A minibinder for the phenylpyruvate tautomerase PptA

The target was PptA, a phenylpyruvate tautomerase of the 4-oxalocrotonate tautomerase family, from Alphaproteobacteria. The binder was a helical protein of 75 residues.

Target sequence: MPIMFLSAAEGTFDQAAKDEIAEKLTDLGAECERLARTPFIRSTTYLHFCDLPAGDIYHGGKRATAKIATLLVNALEGGFDATAKEVFMERATKILGDASGQSGRVPAYVIFRDVSNISLGLFGGTATLKDLREPDPDAKPI

Starting binder sequence: MTLEEFAERVGDTDALVALAEVLRARPEGRRAFMAALASLNDLQADLYYVAVRRHGRGEMTPDELLAQLDRIANQ

This is the structural model for those sequences.
């Protein structure tokens, strides 16, 4: 946790950039949500890169000429409080800008979707914020 | 970090004035705040800057601010 989707045009992030984004966003998310720092909990953070053909990316009603990106962050309600969301948005935007060679005003959306624990399942069952912050110490990573 | 470094990073005079009023009115909170500044890591510091700015925008009460800062400092 969280479960993230990052949409951008193919070529916006090369493989080295993707590896760096995944590492940094995983660390940032865990710290902002105050998750347990175990290999098991870390392994429950998902990030999918959704690379789109350049002709499928638009902004302002036109084919994109800027390296726009959208990061969707699905997390248990209450995991990111309002202060943590704002810090995550600021830092995630910098991470994406650095990874795509952009500085200053980075055209990245960061969108939170808070999900109740009854609407989120992993391993065939629901999970709570307490489970993520105080996991079974014997749980093995995925 | 020093209080001067913190104030520069917050970068919002109205938020800093509001913080100063909270700390003046709550001596135990002021002592905890000053002690925590010495040991914040980079993420804790960013959480502090944003919390102070949010309070300055009216998004939390003084007691909510101090409770949040204490939680950040202890995690």
């Amino acid at each position: 946790m969280p479960i993230m989707f990052l949409s951008a045009a193919e070529g916006t992030f090369d493989q080295a950039a993707k590896d760096e984004i995944a590492e940094k966003l995983t660390d940032l998310g865990a710290e902002c949500e105050r998750l347990a720092r175990t290999p098991f909990i870390r392994s429950t953070t998902y990030l999918h890169f959704c690379d789109l053909p350049a002709g499928d990316i638009y902004h302002g009603g036109k084919r994109a000429t800027a390296k726009i990106a959208t990061l969707l962050v699905n997390a248990l309600e209450g995991g990111f409080d309002a202060t943590a969301k704002e810090v995550f948005m600021e830092r995630a935007t910098k991470i994406l800008g650095d990874a795509s060679g952009q500085s200053g005003r980075v055209p990245a959306y960061v969108i939170f979707r808070d999900v109740s624990n009854i609407s989120l399942g992993l391993f065939g069952g629901t999970a709570t914020l307490k489970d993520l912050r105080e996991p079974d110490p014997d749980a093995k990573p995925i | 970090m020093t209080l001067e470094e913190f104030a520069e990073r917050v970068g919002d005079t109205d938020a800093l004035v509001a913080l100063a009023e909270v700390l003046r009115a709550r001596p135990e909170g002021r002592r905890a705040f000053m002690a925590a500044l010495a040991s914040l890591n980079d993420l804790q510091a960013d959480l502090y800057y944003v919390a102070v700015r949010r309070h300055g925008r009216g998004e939390m009460t003084p007691d909510e601010l101090l409770a949040q800062l204490d939680r950040i400092a202890n995690q």

The site centered on a target helix that presented Ala82, Thr83, Ala84 and Val87 alongside the charged Glu86, Glu90 and Arg91. Leu28, Glu31 and Cys32 came from another helical stretch, and Arg34 and Asp81 from loops. The starting binder met this surface mainly with its fourth and fifth helices. All structures and effects on binding were computational predictions, not experimental measurements. Each mutant was made from the running best, initially the starting design, and compared with it.

Serine in place of Leu47, together with lysine in place of Arg57, ranked far worse. From the binder's fourth helix, the leucine had rested against target Thr83, Ala84 and Val87, and the arginine had formed a salt bridge with target Glu86. The mutant could not be placed reliably. Lost nonpolar surface and a shorter basic side chain were both plausible causes, and their effects could not be separated.

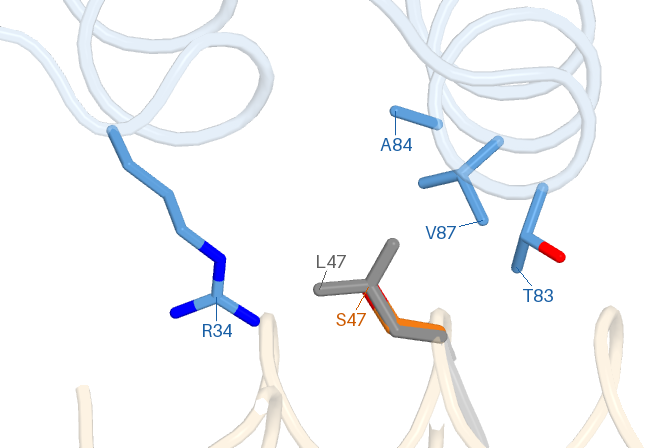
Serine (orange) in place of binder Leu47 (gray), overlaid on the earlier pose, with target Arg34, Thr83, Ala84 and Val87 in blue. These views use one predicted model apiece and draw its polar contacts as dashes; the text goes by what most predictions agree on, which may be fewer bonds.

Arginine in place of Ile72, in the binder's fifth helix, was strongly disfavored by the calculation. The isoleucine had made no persistent contact with the target, yet the mutant had no dependable binding mode. The contacts did not explain this, although the isoleucine may have supported the binder's own fold.

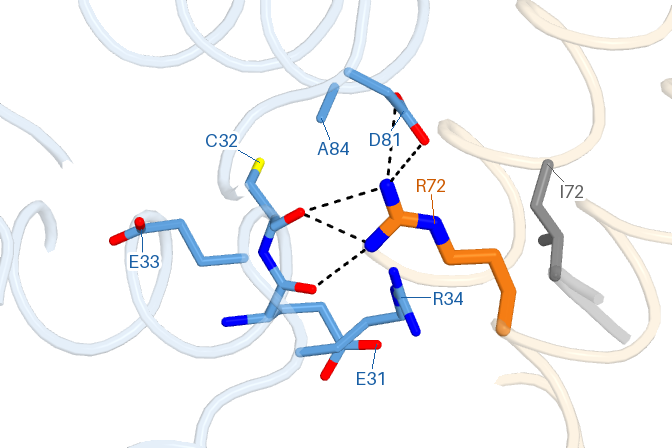
Arginine in place of binder Ile72, with target Glu31 through Arg34, Asp81 and Ala84.

With serine in place of Gln68 and leucine in place of Gln75, computed binding went down sharply. Gln68, in the binder's fifth helix, had touched and hydrogen-bonded to target Thr83, while the terminal Gln75 had lain against target Arg34. No convincing complex emerged. Serine may have been too short to reach the threonine, but either substitution could have been responsible.

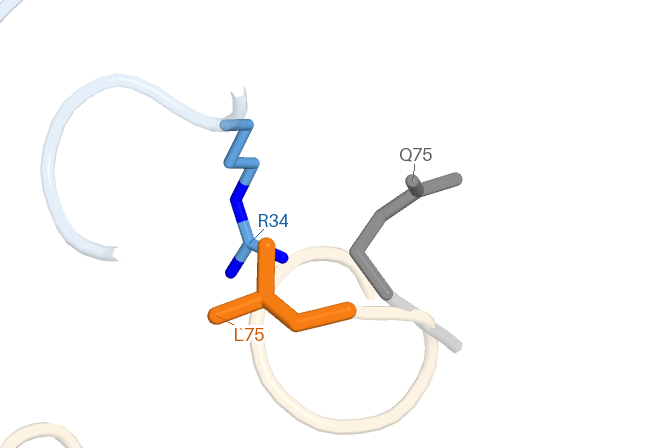
Leucine in place of binder Gln75, overlaid on the earlier pose, with target Arg34.

Threonine in place of Val50 was predicted to weaken binding. This valine in the binder's fourth helix had sat against target Thr83, Glu86 and Val87, and the mutant's position on the target was uncertain. Threonine has nearly the shape of valine but exchanges a methyl group for a hydroxyl, so the result suggested that polarity was unwelcome here.

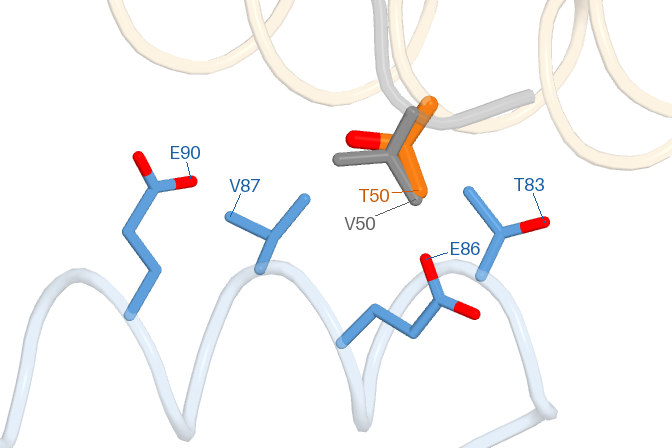
Threonine in place of binder Val50, with target Thr83, Glu86, Val87 and Glu90.

Valine in place of Thr13, in the binder's second helix, left computed binding essentially unchanged. Neither side chain engaged the target consistently, which fitted the neutral result. The substitution was not kept, and the starting design remained the running best.

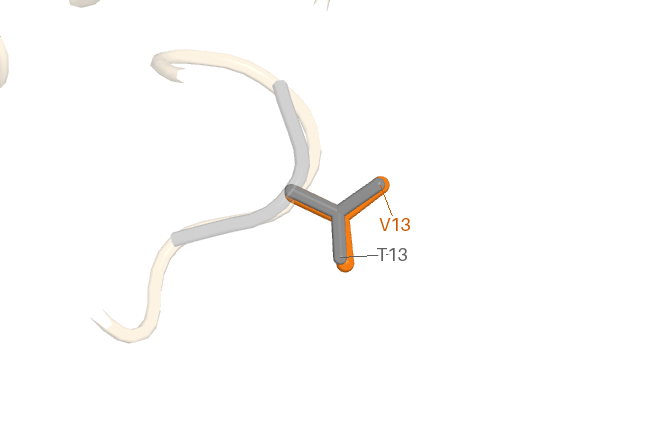
Valine in place of binder Thr13, with no target residue near enough to be drawn.

A mutant with tyrosine in place of Val50 and aspartate in place of Arg71 ranked far worse. The model found no trustworthy arrangement for it. Tyrosine may have been too large for the valine's space against target Thr83, Glu86 and Val87. Arg71, in the binder's fifth helix, had formed a salt bridge with target Asp81 while lying near the like-charged target Arg34. Reversing its charge might have suited Arg34 but would have set an acid against Asp81. Neither explanation was tested alone.

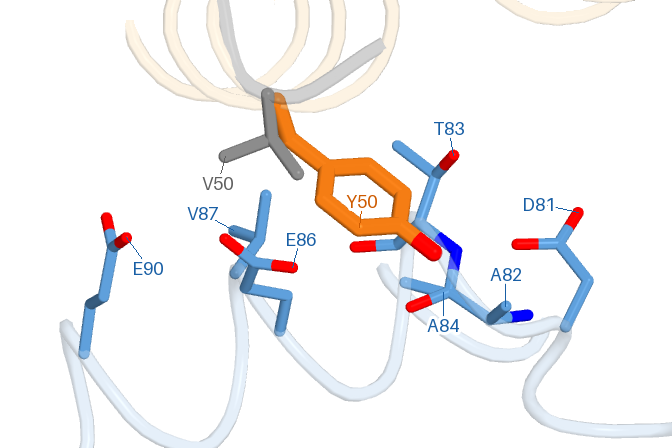
Tyrosine in place of binder Val50, overlaid on the earlier pose, with target residues including Thr83, Glu86 and Val87.

Glutamine in place of Leu43, in the binder's fourth helix, was predicted to weaken binding greatly. The leucine had packed against target Glu31, and the mutant could not be positioned with any certainty. Even a glutamate offers nonpolar surface along its methylene groups, which leucine probably covered better than a polar amide could.

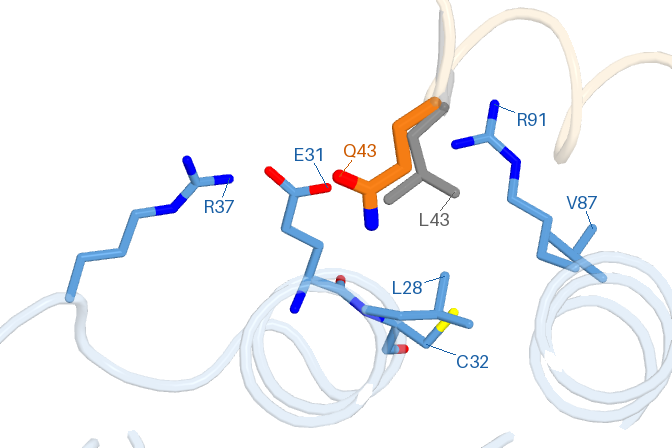
Glutamine in place of binder Leu43, overlaid on the earlier pose, with target residues including Leu28, Glu31, Val87 and Arg91.

Phenylalanine in place of Tyr48, also in the binder's fourth helix, was favored by the calculation. Neither ring held a steady contact with the target, and a salt bridge between binder Arg53 and target Glu90 disappeared, so the contacts offered no reason for the gain. Removing the hydroxyl may have improved packing within the binder. This mutant became the running best.

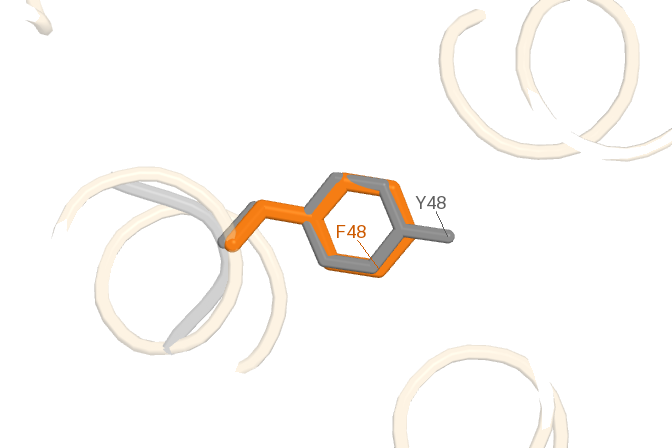
Phenylalanine in place of binder Tyr48, with no target residue near enough to be drawn.

With proline in place of Met1 and phenylalanine in place of Leu47, computed binding went up. The binder's first residue made no lasting target contact in either form. At position 47, the ring kept the leucine's contacts with target Ala84 and Val87, left Thr83 and reached Cys32. Binder Arg53 regained its bridge to target Glu90, while binder Asp46 lost contact with target Val87. A ring spanning both helical parts of the site seemed the likelier source of the gain, though a contribution from proline could not be excluded. Both substitutions joined Phe48 in the running best.

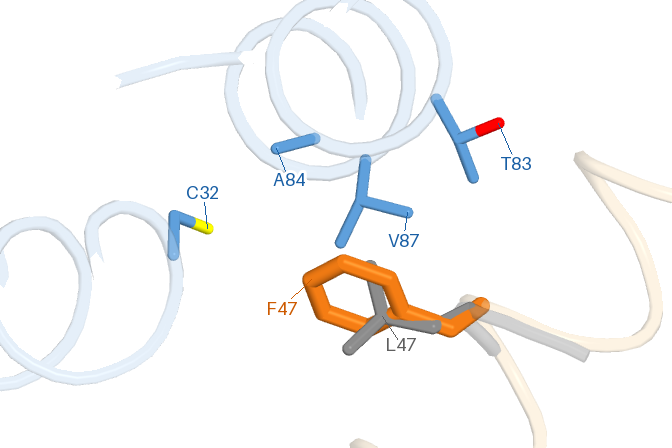
Phenylalanine in place of binder Leu47, with target Cys32, Thr83, Ala84 and Val87.

Glycine in place of Arg54 was heavily disfavored by the calculation. From the binder's fourth helix, the arginine had lain across target Ala82 and Thr83 and hydrogen-bonded to the threonine. The mutant had no well-defined placement. Glycine removed the whole side chain and may also have loosened the helix.

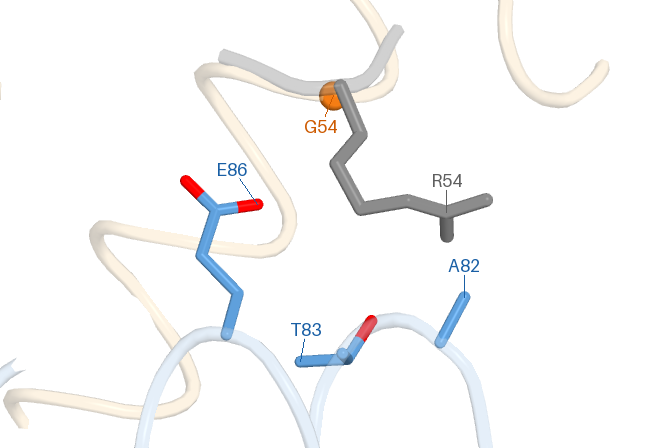
Glycine in place of binder Arg54, with target Ala82, Thr83 and Glu86.

Aspartate in place of the binder's Gln68 ranked worse. The glutamine's hydrogen bond and packing with target Thr83 were lost, and the aspartate found no steady partner, although binder Phe47 now touched the threonine. As with the earlier serine, the side chain was probably too short, and a negative charge near target Asp81 may have added to the cost.

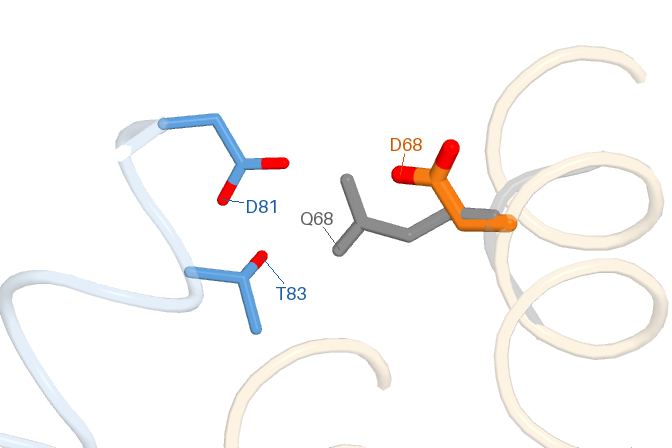
Aspartate in place of binder Gln68, with target Asp81 and Thr83.

Isoleucine in place of the binder's Phe47 sent computed binding far down. The ring had covered target Cys32, Ala84 and Val87, whereas the mutant gave no reliable complex. Since leucine had supported an interface from this position, shape apparently mattered as well as nonpolar character. Isoleucine branches next to the backbone, which may have kept it from settling onto the same surface.

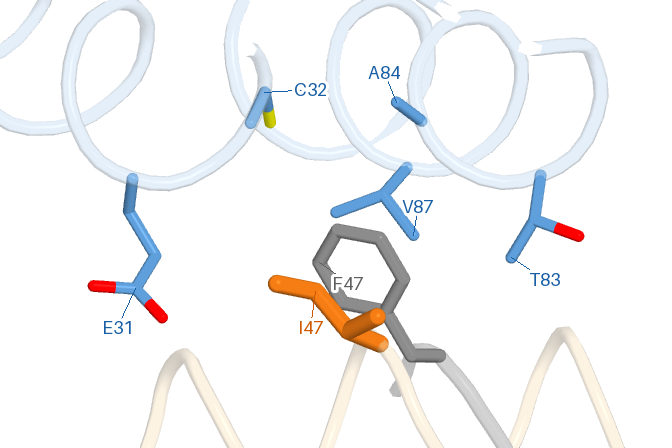
Isoleucine in place of binder Phe47, with target Glu31, Cys32, Thr83, Ala84 and Val87.

Valine in place of the binder's Leu43 was disfavored by the calculation. In the running best, the leucine touched both Glu31 and Arg91 of the target. Valine reached only Glu31, and the backbone hydrogen bond between binder Asp42 and target Arg91 was also lost. Taken with the glutamine mutant, this suggested that the position needed length as well as a hydrocarbon tip.

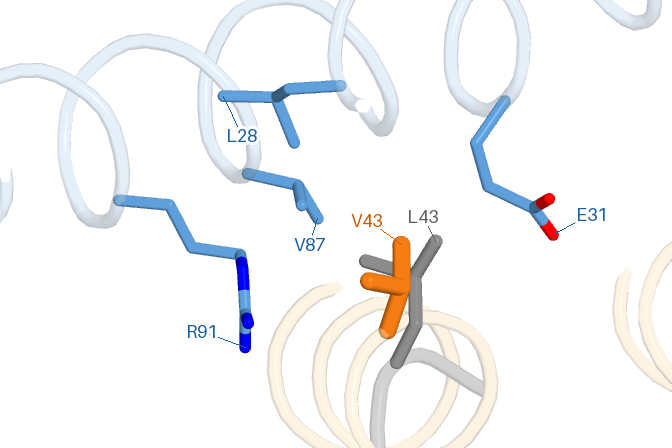
Valine in place of binder Leu43, with target Leu28, Glu31, Val87 and Arg91.

Tryptophan in place of Asp46, in the binder's fourth helix, ranked far worse. The aspartate had formed a salt bridge with target Arg91. The indole instead lay against target Val87, Glu90 and Arg91 and hydrogen-bonded to Glu90. Binder Asp42 exchanged its backbone hydrogen bond to Arg91 for a salt bridge, and binder Leu43 lost touch with that arginine. The new contacts apparently could not repay the disruption around it.

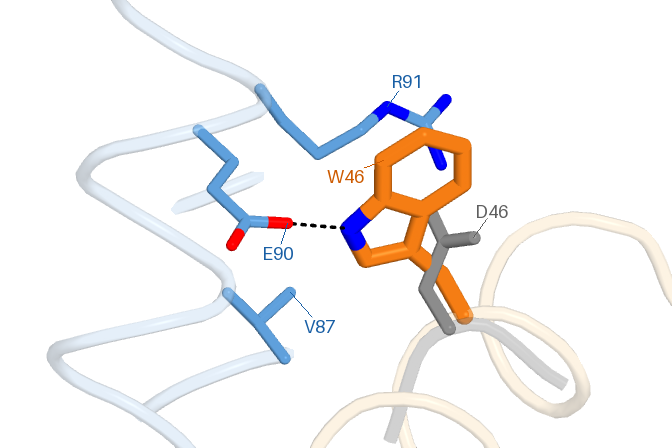
Tryptophan in place of binder Asp46, with target Val87, Glu90 and Arg91.

Glutamate in place of the binder's Phe47 was predicted to weaken binding severely. It touched target Thr83 and Val87 but gave up Cys32 and Ala84. Binder Asp46 regained contact with target Val87, while binder Leu43 parted from target Arg91. The likely penalty was that of drawing a carboxylate out of water onto a largely nonpolar patch.

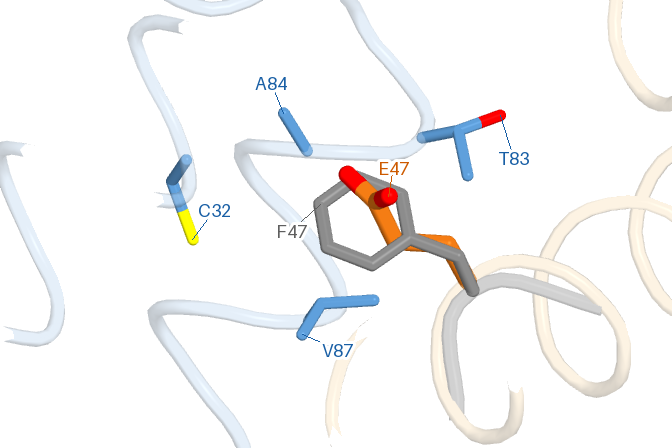
Glutamate in place of binder Phe47, with target Cys32, Thr83, Ala84 and Val87.

Arginine in place of Tyr49, in the binder's fourth helix, was predicted to strengthen binding. The tyrosine had had no regular partner on the target, whereas the arginine took over the salt bridge to target Glu90 from binder Arg53. Binder Asp42 also gained a bridge to target Arg91, although binder Arg9 now lay near that same positive charge. Better charge pairing around Glu90 and Arg91 presumably outweighed any repulsion, and the substitution was kept.

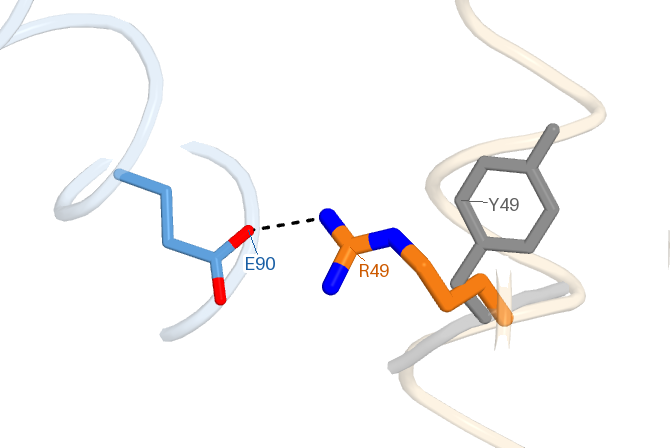
Arginine in place of binder Tyr49, with target Glu90.

This mutant was the best design overall. It carried proline in place of Met1, phenylalanine in place of both Leu47 and Tyr48, and arginine in place of Tyr49. It ranked far better than the starting design, and its interface was predicted with confidence.

Final binder sequence: PTLEEFAERVGDTDALVALAEVLRARPEGRRAFMAALASLNDLQADFFRVAVRRHGRGEMTPDELLAQLDRIANQ

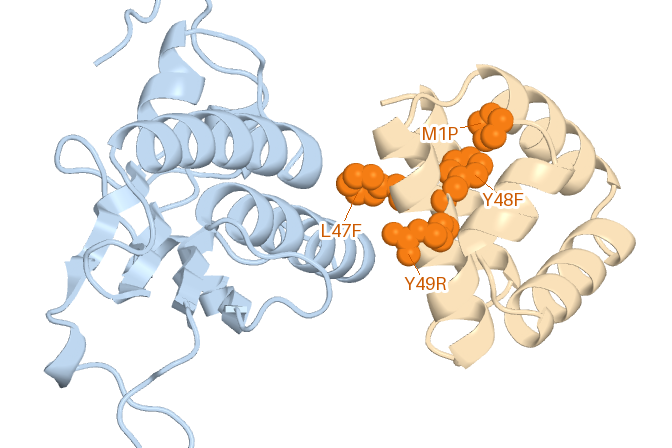
The final complex, with the target in pale blue, the binder in pale orange and the substituted side chains as orange spheres.

Against this target, the predictions favored a helix with a closely fitted nonpolar face. Binder Leu43 lay against target Glu31 and Arg91, binder Phe47 covered target Cys32, Ala84 and Val87, and binder Val50 met target Thr83, Glu86 and Val87. Around this face, they favored complementary charges, with the binder's Asp42 and Asp46 for target Arg91, and its Arg49, Arg57 and Arg71 for target Glu90, Glu86 and Asp81, respectively. Of these pairings, only those at binder positions 46 and 49 were probed by single substitutions. Target Thr83 was best served by long, hydrogen-bonding side chains, the binder's Arg54 and Gln68.

The predictions disfavored polar side chains at binder positions 43, 47 and 50, branching next to the backbone at 43 and 47, shortening at 54 and 68, and a bulky ring in place of the acid at 46. Positions without steady target contacts also counted, since the calculation preferred phenylalanine to tyrosine at 48 and isoleucine to arginine at 72.